Reshaping a minibinder against a Zooshikella DUF1877 family protein

Our target was a DUF1877 family protein from Zooshikella: MSMNAYFRRMSYGTIHKILSSPEWLPRVIFTECDKTTLDIDKSWHIIHYLLCGSAQTTDELISEVILGGRPISADDLGCGPARYFEPLKVALIADELAPIDAKQLMRHYSVGKFSRAGIYGKCSDAVDDISFISCNFDSLKAFYITAAHNKEGIITVII

The starting minibinder was: GKVKGLELLIKLLSEEQKEEKGVKVKYTPARVKMLVYKYLRKKLGVRDIKLIEKIANENVEAFKKLVKEKLGKNADNIEVEFPPIFQ

Predicted complex (target, then binder):
């Protein structure tokens, strides 16, 4: 079973309830197949690297899109804890993402650079692999913009 | 029941080991629960939420029991690392 990145948007009131009862996380992430949950599969680390040029987080806001947020609990789920953003932070991140075009971002796609940086996930120069990353970035950007418009927070988990 | 729960846990641990490619993966009760939900919903397409929760809780309890029997510790505070299987 691979490590995917999952994102769930919801009101901050609901996030606050989850903070008090983290045992609800699996249901929140997996049992609702609706438009409030996004699965970008194994593309998360490549997208993170394309956004900020590093395998780790940096001090730039854009590096928080995938790997940022406050921990929901101390539990390590495999690639750190589940994390969340408050609605104001979501809006700031969405503003940072809004001008970024997928075509421009993918100009930096480089299997050699990903390998040297230790990026998780399989990648190749095959058109389907490149399209997969590009499409997931578009979905992720749209997800943050939608959450910002709705004044929602976001839960992130890599599992 | 219990037999199904333990078999699912063994399968999840085996598949996760193959997919991690030399990365040590820590297993906690929380991770086990997440993996069972992921497997049942995403791979098997199970829609019965009450059934998913039952199986997940059974697997978490089986994991805790296994860890206690093997290590004599509370599984809430124990990590199980798997050896690398790729690279």

All structures were computed rather than measured, and every change in binding reflects how a structure prediction model scored the variant's interface.

The first design made two swaps in the binder, E15→A and Y37→N, and was predicted to destabilize the complex severely. E15, in helix 1, had made a backbone hydrogen bond with target M1, while Y37, in helix 2, had lain across target P26, R27, F30 and T31. The variant could not be placed reliably. Asparagine was probably too small and polar to replace the ring, though the two swaps were not separated.

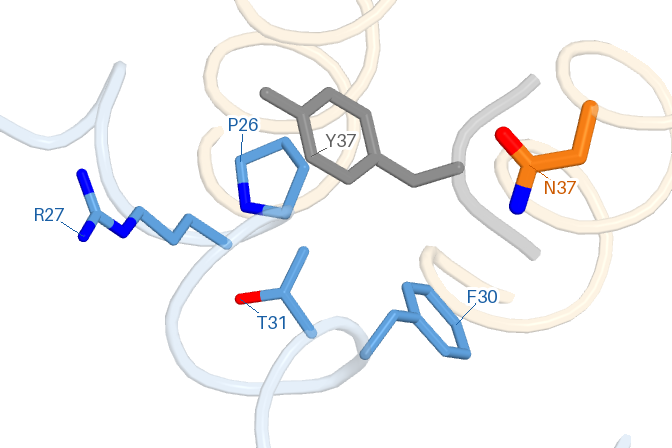
Y37→N is overlaid on the earlier pose by target P26, R27, F30 and T31, with the old side chain gray, the new one orange and target residues blue. Here and below, any dashes link polar atoms that lie close in one sampled model; some don't hold up in repeat predictions, and the text doesn't count them.

Next, E20→L, A30→K and M34→V gave a predicted loss. In a binder loop, L20 reached target M3, and in helix 2, K30 added a salt bridge to target D75. But where M34 had touched target P26, F30, L77, V157 and I159, valine reached only I159. Withdrawing from that hydrophobic patch may have outweighed the additions.

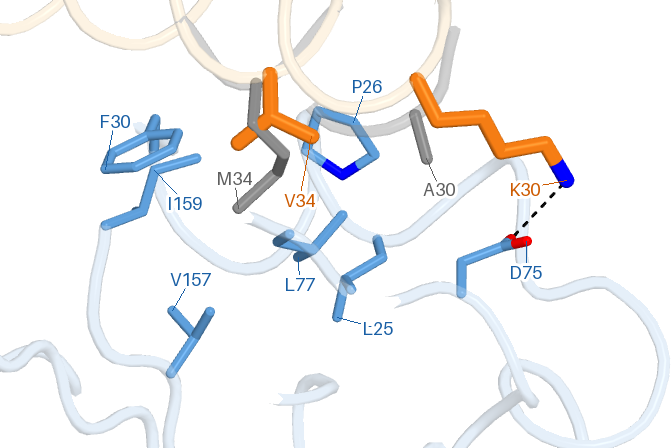
M34→V and A30→K appear with target P26, F30, D75, L77, V157 and I159.

L12→F with K33→H was predicted to be neutral. Binder position 12 lost its hold on target M1, apparently at little cost, and histidine rested against target P26 as lysine had.

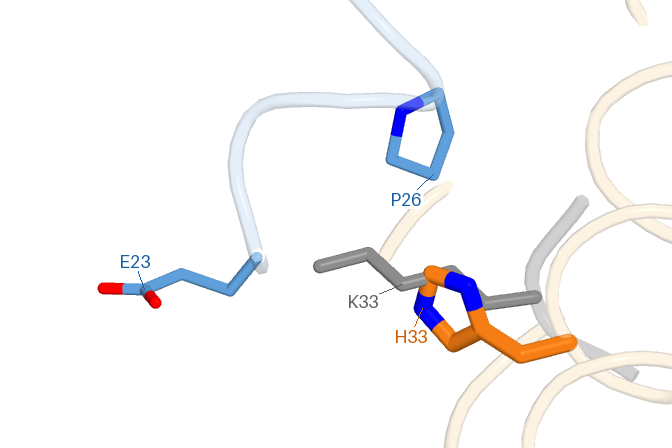
K33→H is shown beside target E23 and P26.

Pairing L12→M with E15→K left predicted binding about the same. Both helix 1 positions let go of target M1, so those contacts looked dispensable. That also pointed to Y37 as the likelier source of the first design's trouble.

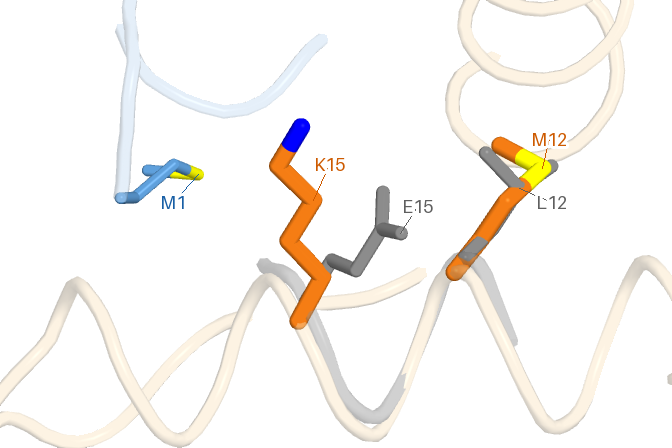
L12→M and E15→K are drawn with target M1.

F82→L, on its own, was level by the score. Neither side chain at this binder loop position made lasting contact with the target.

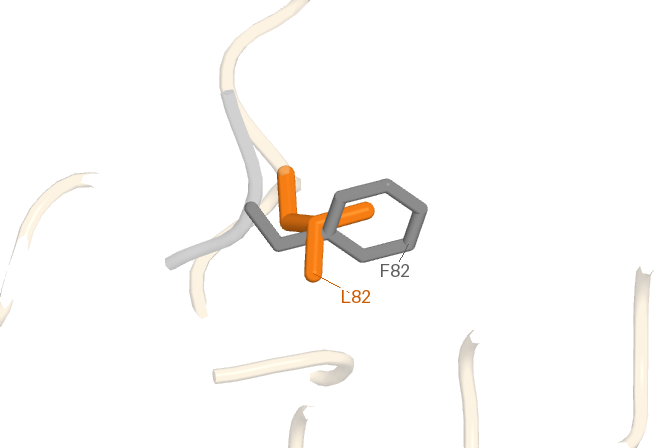
F82→L is shown with no target residue close enough to draw.

The design carrying E19→K, R41→Y and I49→V brought no appreciable predicted change. Binder position 19 only grazed target M1 and S2 with either charge. In helix 2, tyrosine gave up arginine's hydrogen bond to the backbone of target F30 but still leaned on F30 and T31. In helix 3, valine kept isoleucine's contacts with target R27 and T31. Preserving the packing seemed to be enough.

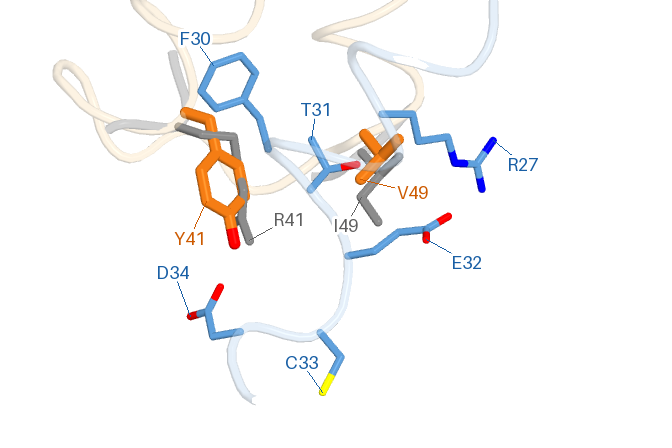
R41→Y and I49→V appear with target R27 and the stretch from F30 to D34.

E16→G and Y39→F together were predicted neither to boost nor to diminish binding. Glycine left little contact with target M1, but phenylalanine kept a ring against it, suggesting that the hydroxyl of binder Y39 was unnecessary.

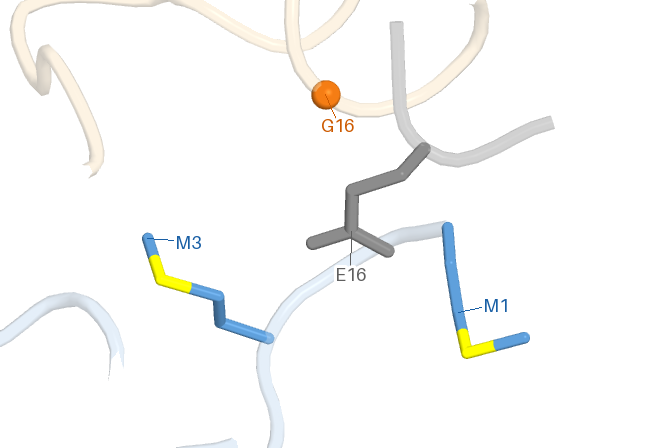
E16→G is shown with target M1 and M3.

N74→D was predicted to be neutral too. The added negative charge sat in a binder loop that engaged the target neither before nor after. The starting design was still the running best.

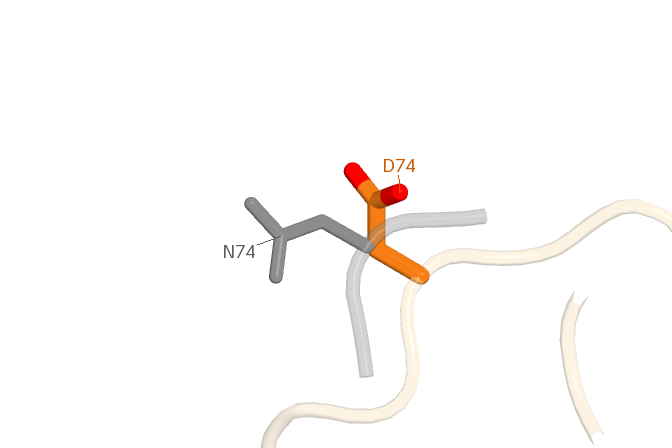
N74→D is pictured with no target residue in range.

Then came E20→N with V23→F, which was predicted to stabilize the complex. Both sat in the loop after binder helix 1. E20 had merely brushed target M1 and M3, whereas N20 hydrogen-bonded to target S2 and Y120. F23 also reached Y120, where valine had found no regular partner. An amide that can both donate and accept hydrogen bonds, together with a larger ring, plausibly anchored the loop. Both swaps entered the running best.

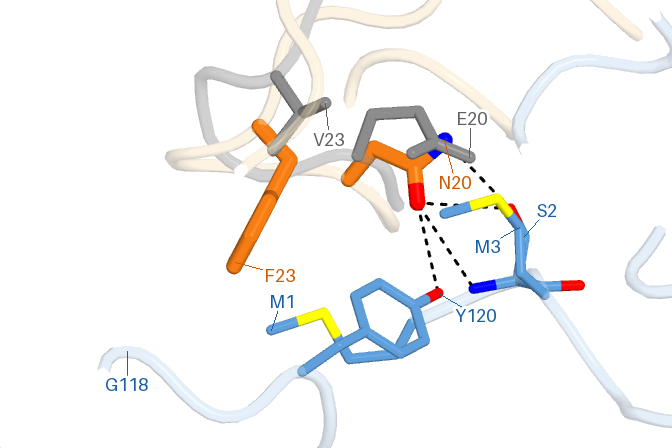
E20→N and V23→F are drawn with target M1, S2, M3 and Y120.

On that background, R31→Q, R41→E and I52→V produced a large predicted loss. R31, in helix 2, had hydrogen-bonded to the backbone of target L77 and touched L77, G78 and I159; glutamine kept only the packing against L77. E41 lost the hydrogen bond to target F30 and most of the packing, and position 52 lost a marginal contact with target T31. Shorter side chains, or a negative charge near target E32 and D34, could explain it, but no single swap could be blamed.

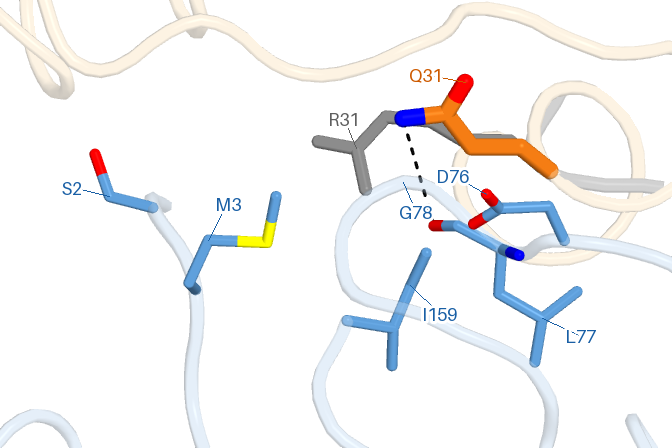
R31→Q appears with target D76, L77, G78 and I159.

I85→V was about equal to the running best by the score. This binder loop residue lost contact with target W44 and H45, while binder F23 and V25 picked up target M3. The lost contacts may have been minor, or offset by the new ones.

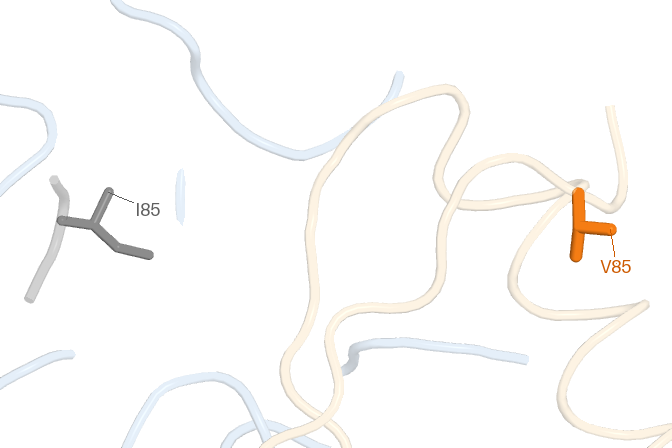
I85→V is shown with the old binder overlaid on the new pose and no target residue near enough to draw.

The single swap M34→I was predicted to be strongly deleterious. Isoleucine touched target P26, F30, L77 and I159 just as methionine had, so those contacts did not explain the result. Elsewhere, amid some gains, binder N20 lost its bond to target S2 and binder L35 left target I159. Perhaps flexible methionine fitted this patch in a way that side chains branched near the backbone could not, which would also agree with the earlier valine result.

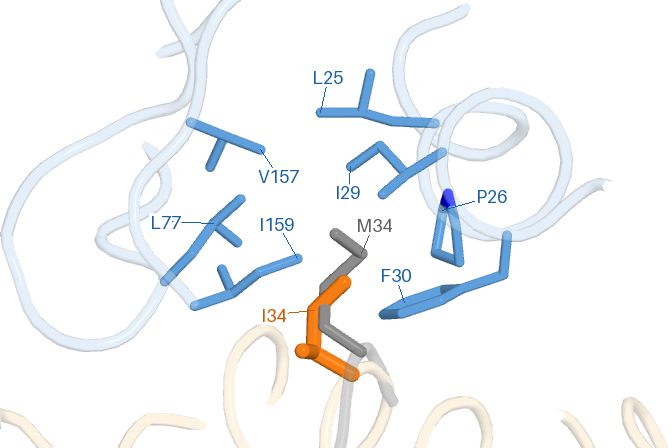
M34→I is drawn among target L25, P26, I29, F30, L77, V157 and I159.

A design with E16→Q, A30→L and I49→V was predicted to boost binding. Alanine had touched only target D75; leucine also reached the nonpolar P22, P26 and L77. Q16 lost a hydrogen bond to target S2, and V49 kept target T31 but not R27. The binder shifted, its T28 and R31 gaining hydrogen bonds to target D75 and the D76 backbone, respectively, while N20 lost both its bonds and F23 left target Y120. Leucine's wider hydrophobic reach was a plausible cause, though it was not isolated. All three swaps were carried forward.

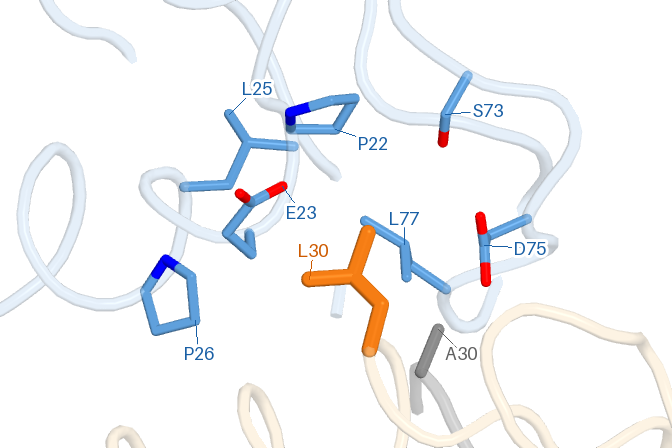
A30→L appears with target P22, P26, D75 and L77.

Y37→I combined with V49→H was far inferior by the score. Isoleucine held target P26 and F30 but lost R27 and T31. Histidine also left T31, only skimming target F30 and E32. Uncovering this part of the target helix probably hurt, consistent with a need for a broad ring at binder position 37, although either swap could have contributed.

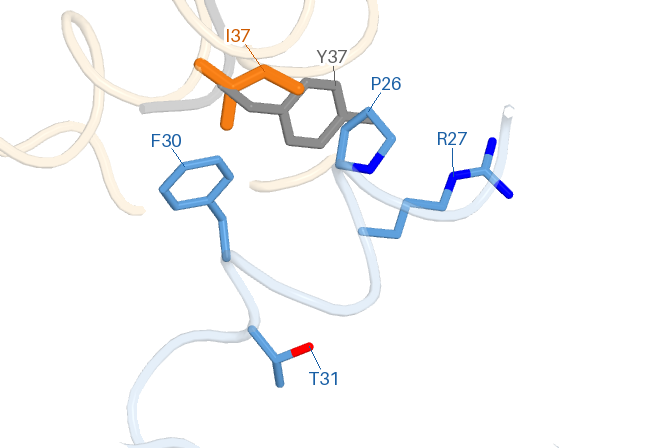
Y37→I is shown with target P26, R27, F30 and T31.

With K24→S alone came a large predicted gain. Lysine had made no lasting target contact, whereas serine settled against target G78 and formed a backbone-to-backbone hydrogen bond with it. In the same binder loop, N20 bonded to the backbone of target M1 and touched S2 and M3, though binder R31 lost its bond to target D76. Since lysine has the same backbone groups, serine presumably helped through the loop's shape or fit. This design became the running best.

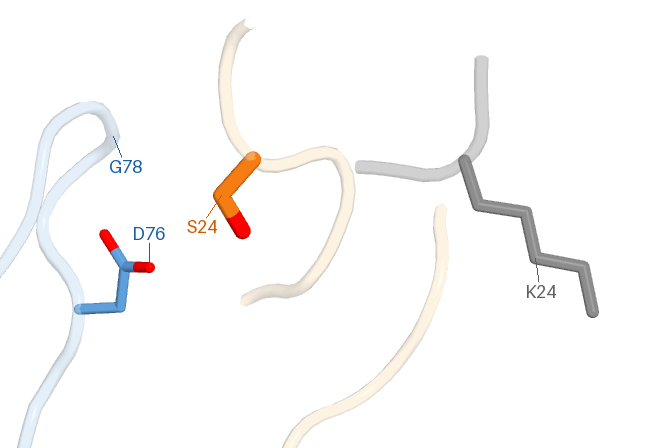
K24→S is drawn with target D76 and G78, the old binder overlaid on the new pose.

At the same position, S24→A was predicted to diminish binding sharply. The contacts with target G78 vanished, and binder E19 and N20 lost their bonds to the backbone of target M1, although E19 gained one to target Y120. Small size alone was evidently insufficient, and serine's hydroxyl may have favored the loop shape that brought the backbones together. Serine stayed.

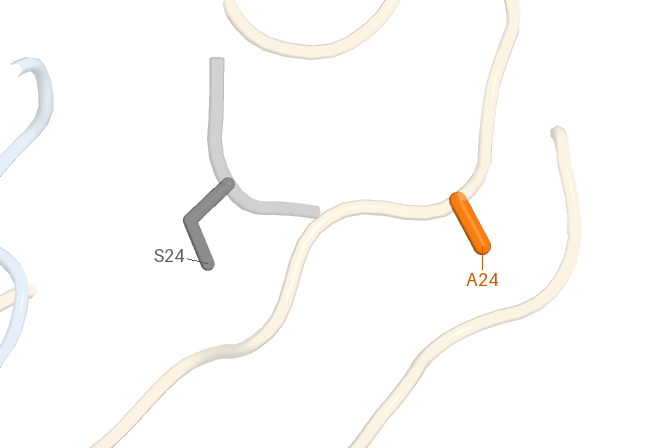
S24→A is shown with the old binder overlaid on the new pose and no target residue within drawing range.

The best design overall therefore carried E16→Q, E20→N, V23→F, K24→S, A30→L and I49→V, and was far superior to the start by the score, with a confidently modelled interface: GKVKGLELLIKLLSEQQKENKGFSVKYTPLRVKMLVYKYLRKKLGVRDVKLIEKIANENVEAFKKLVKEKLGKNADNIEVEFPPIFQ

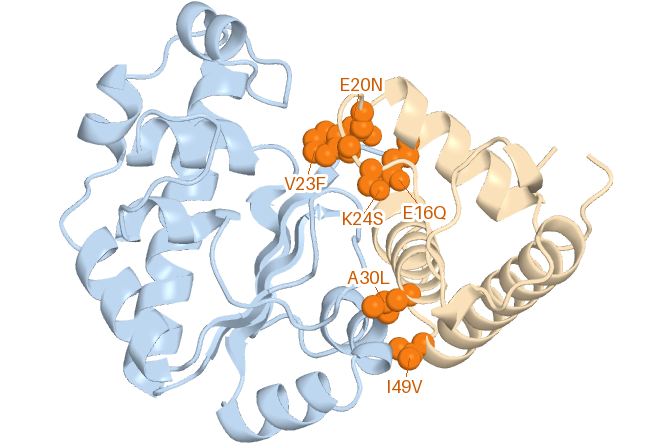
The whole final complex is shown with the target pale blue, the binder pale orange and the side chains that differ from the start as orange spheres.

So what did this target want? The predictions favored a binder whose helix 2 covered the hydrophobic surface around target P26, F30, L77 and I159, with leucine at 30, flexible methionine at 34 and a broad tyrosine at 37. Around that core, long basic side chains made polar links: binder R31 to the backbone of target L77, binder K38 to those of target S2 and I159, and binder R41 and K42 to target D34 and D39, respectively. K38 and K42 were never varied, and tyrosine was tolerated at 41.

They also favored a second grip from the binder loop, with a hydrogen-bonding asparagine at 20, an aromatic ring at 23 against target M3, W44 and Y120, and serine at 24 beside target G78. The clearest things to avoid, each tested alone, were isoleucine at 34 and alanine or lysine at 24. Combined swaps also cautioned against valine at 34, smaller residues at 37, glutamine at 31, glutamate at 41 and histidine at 49.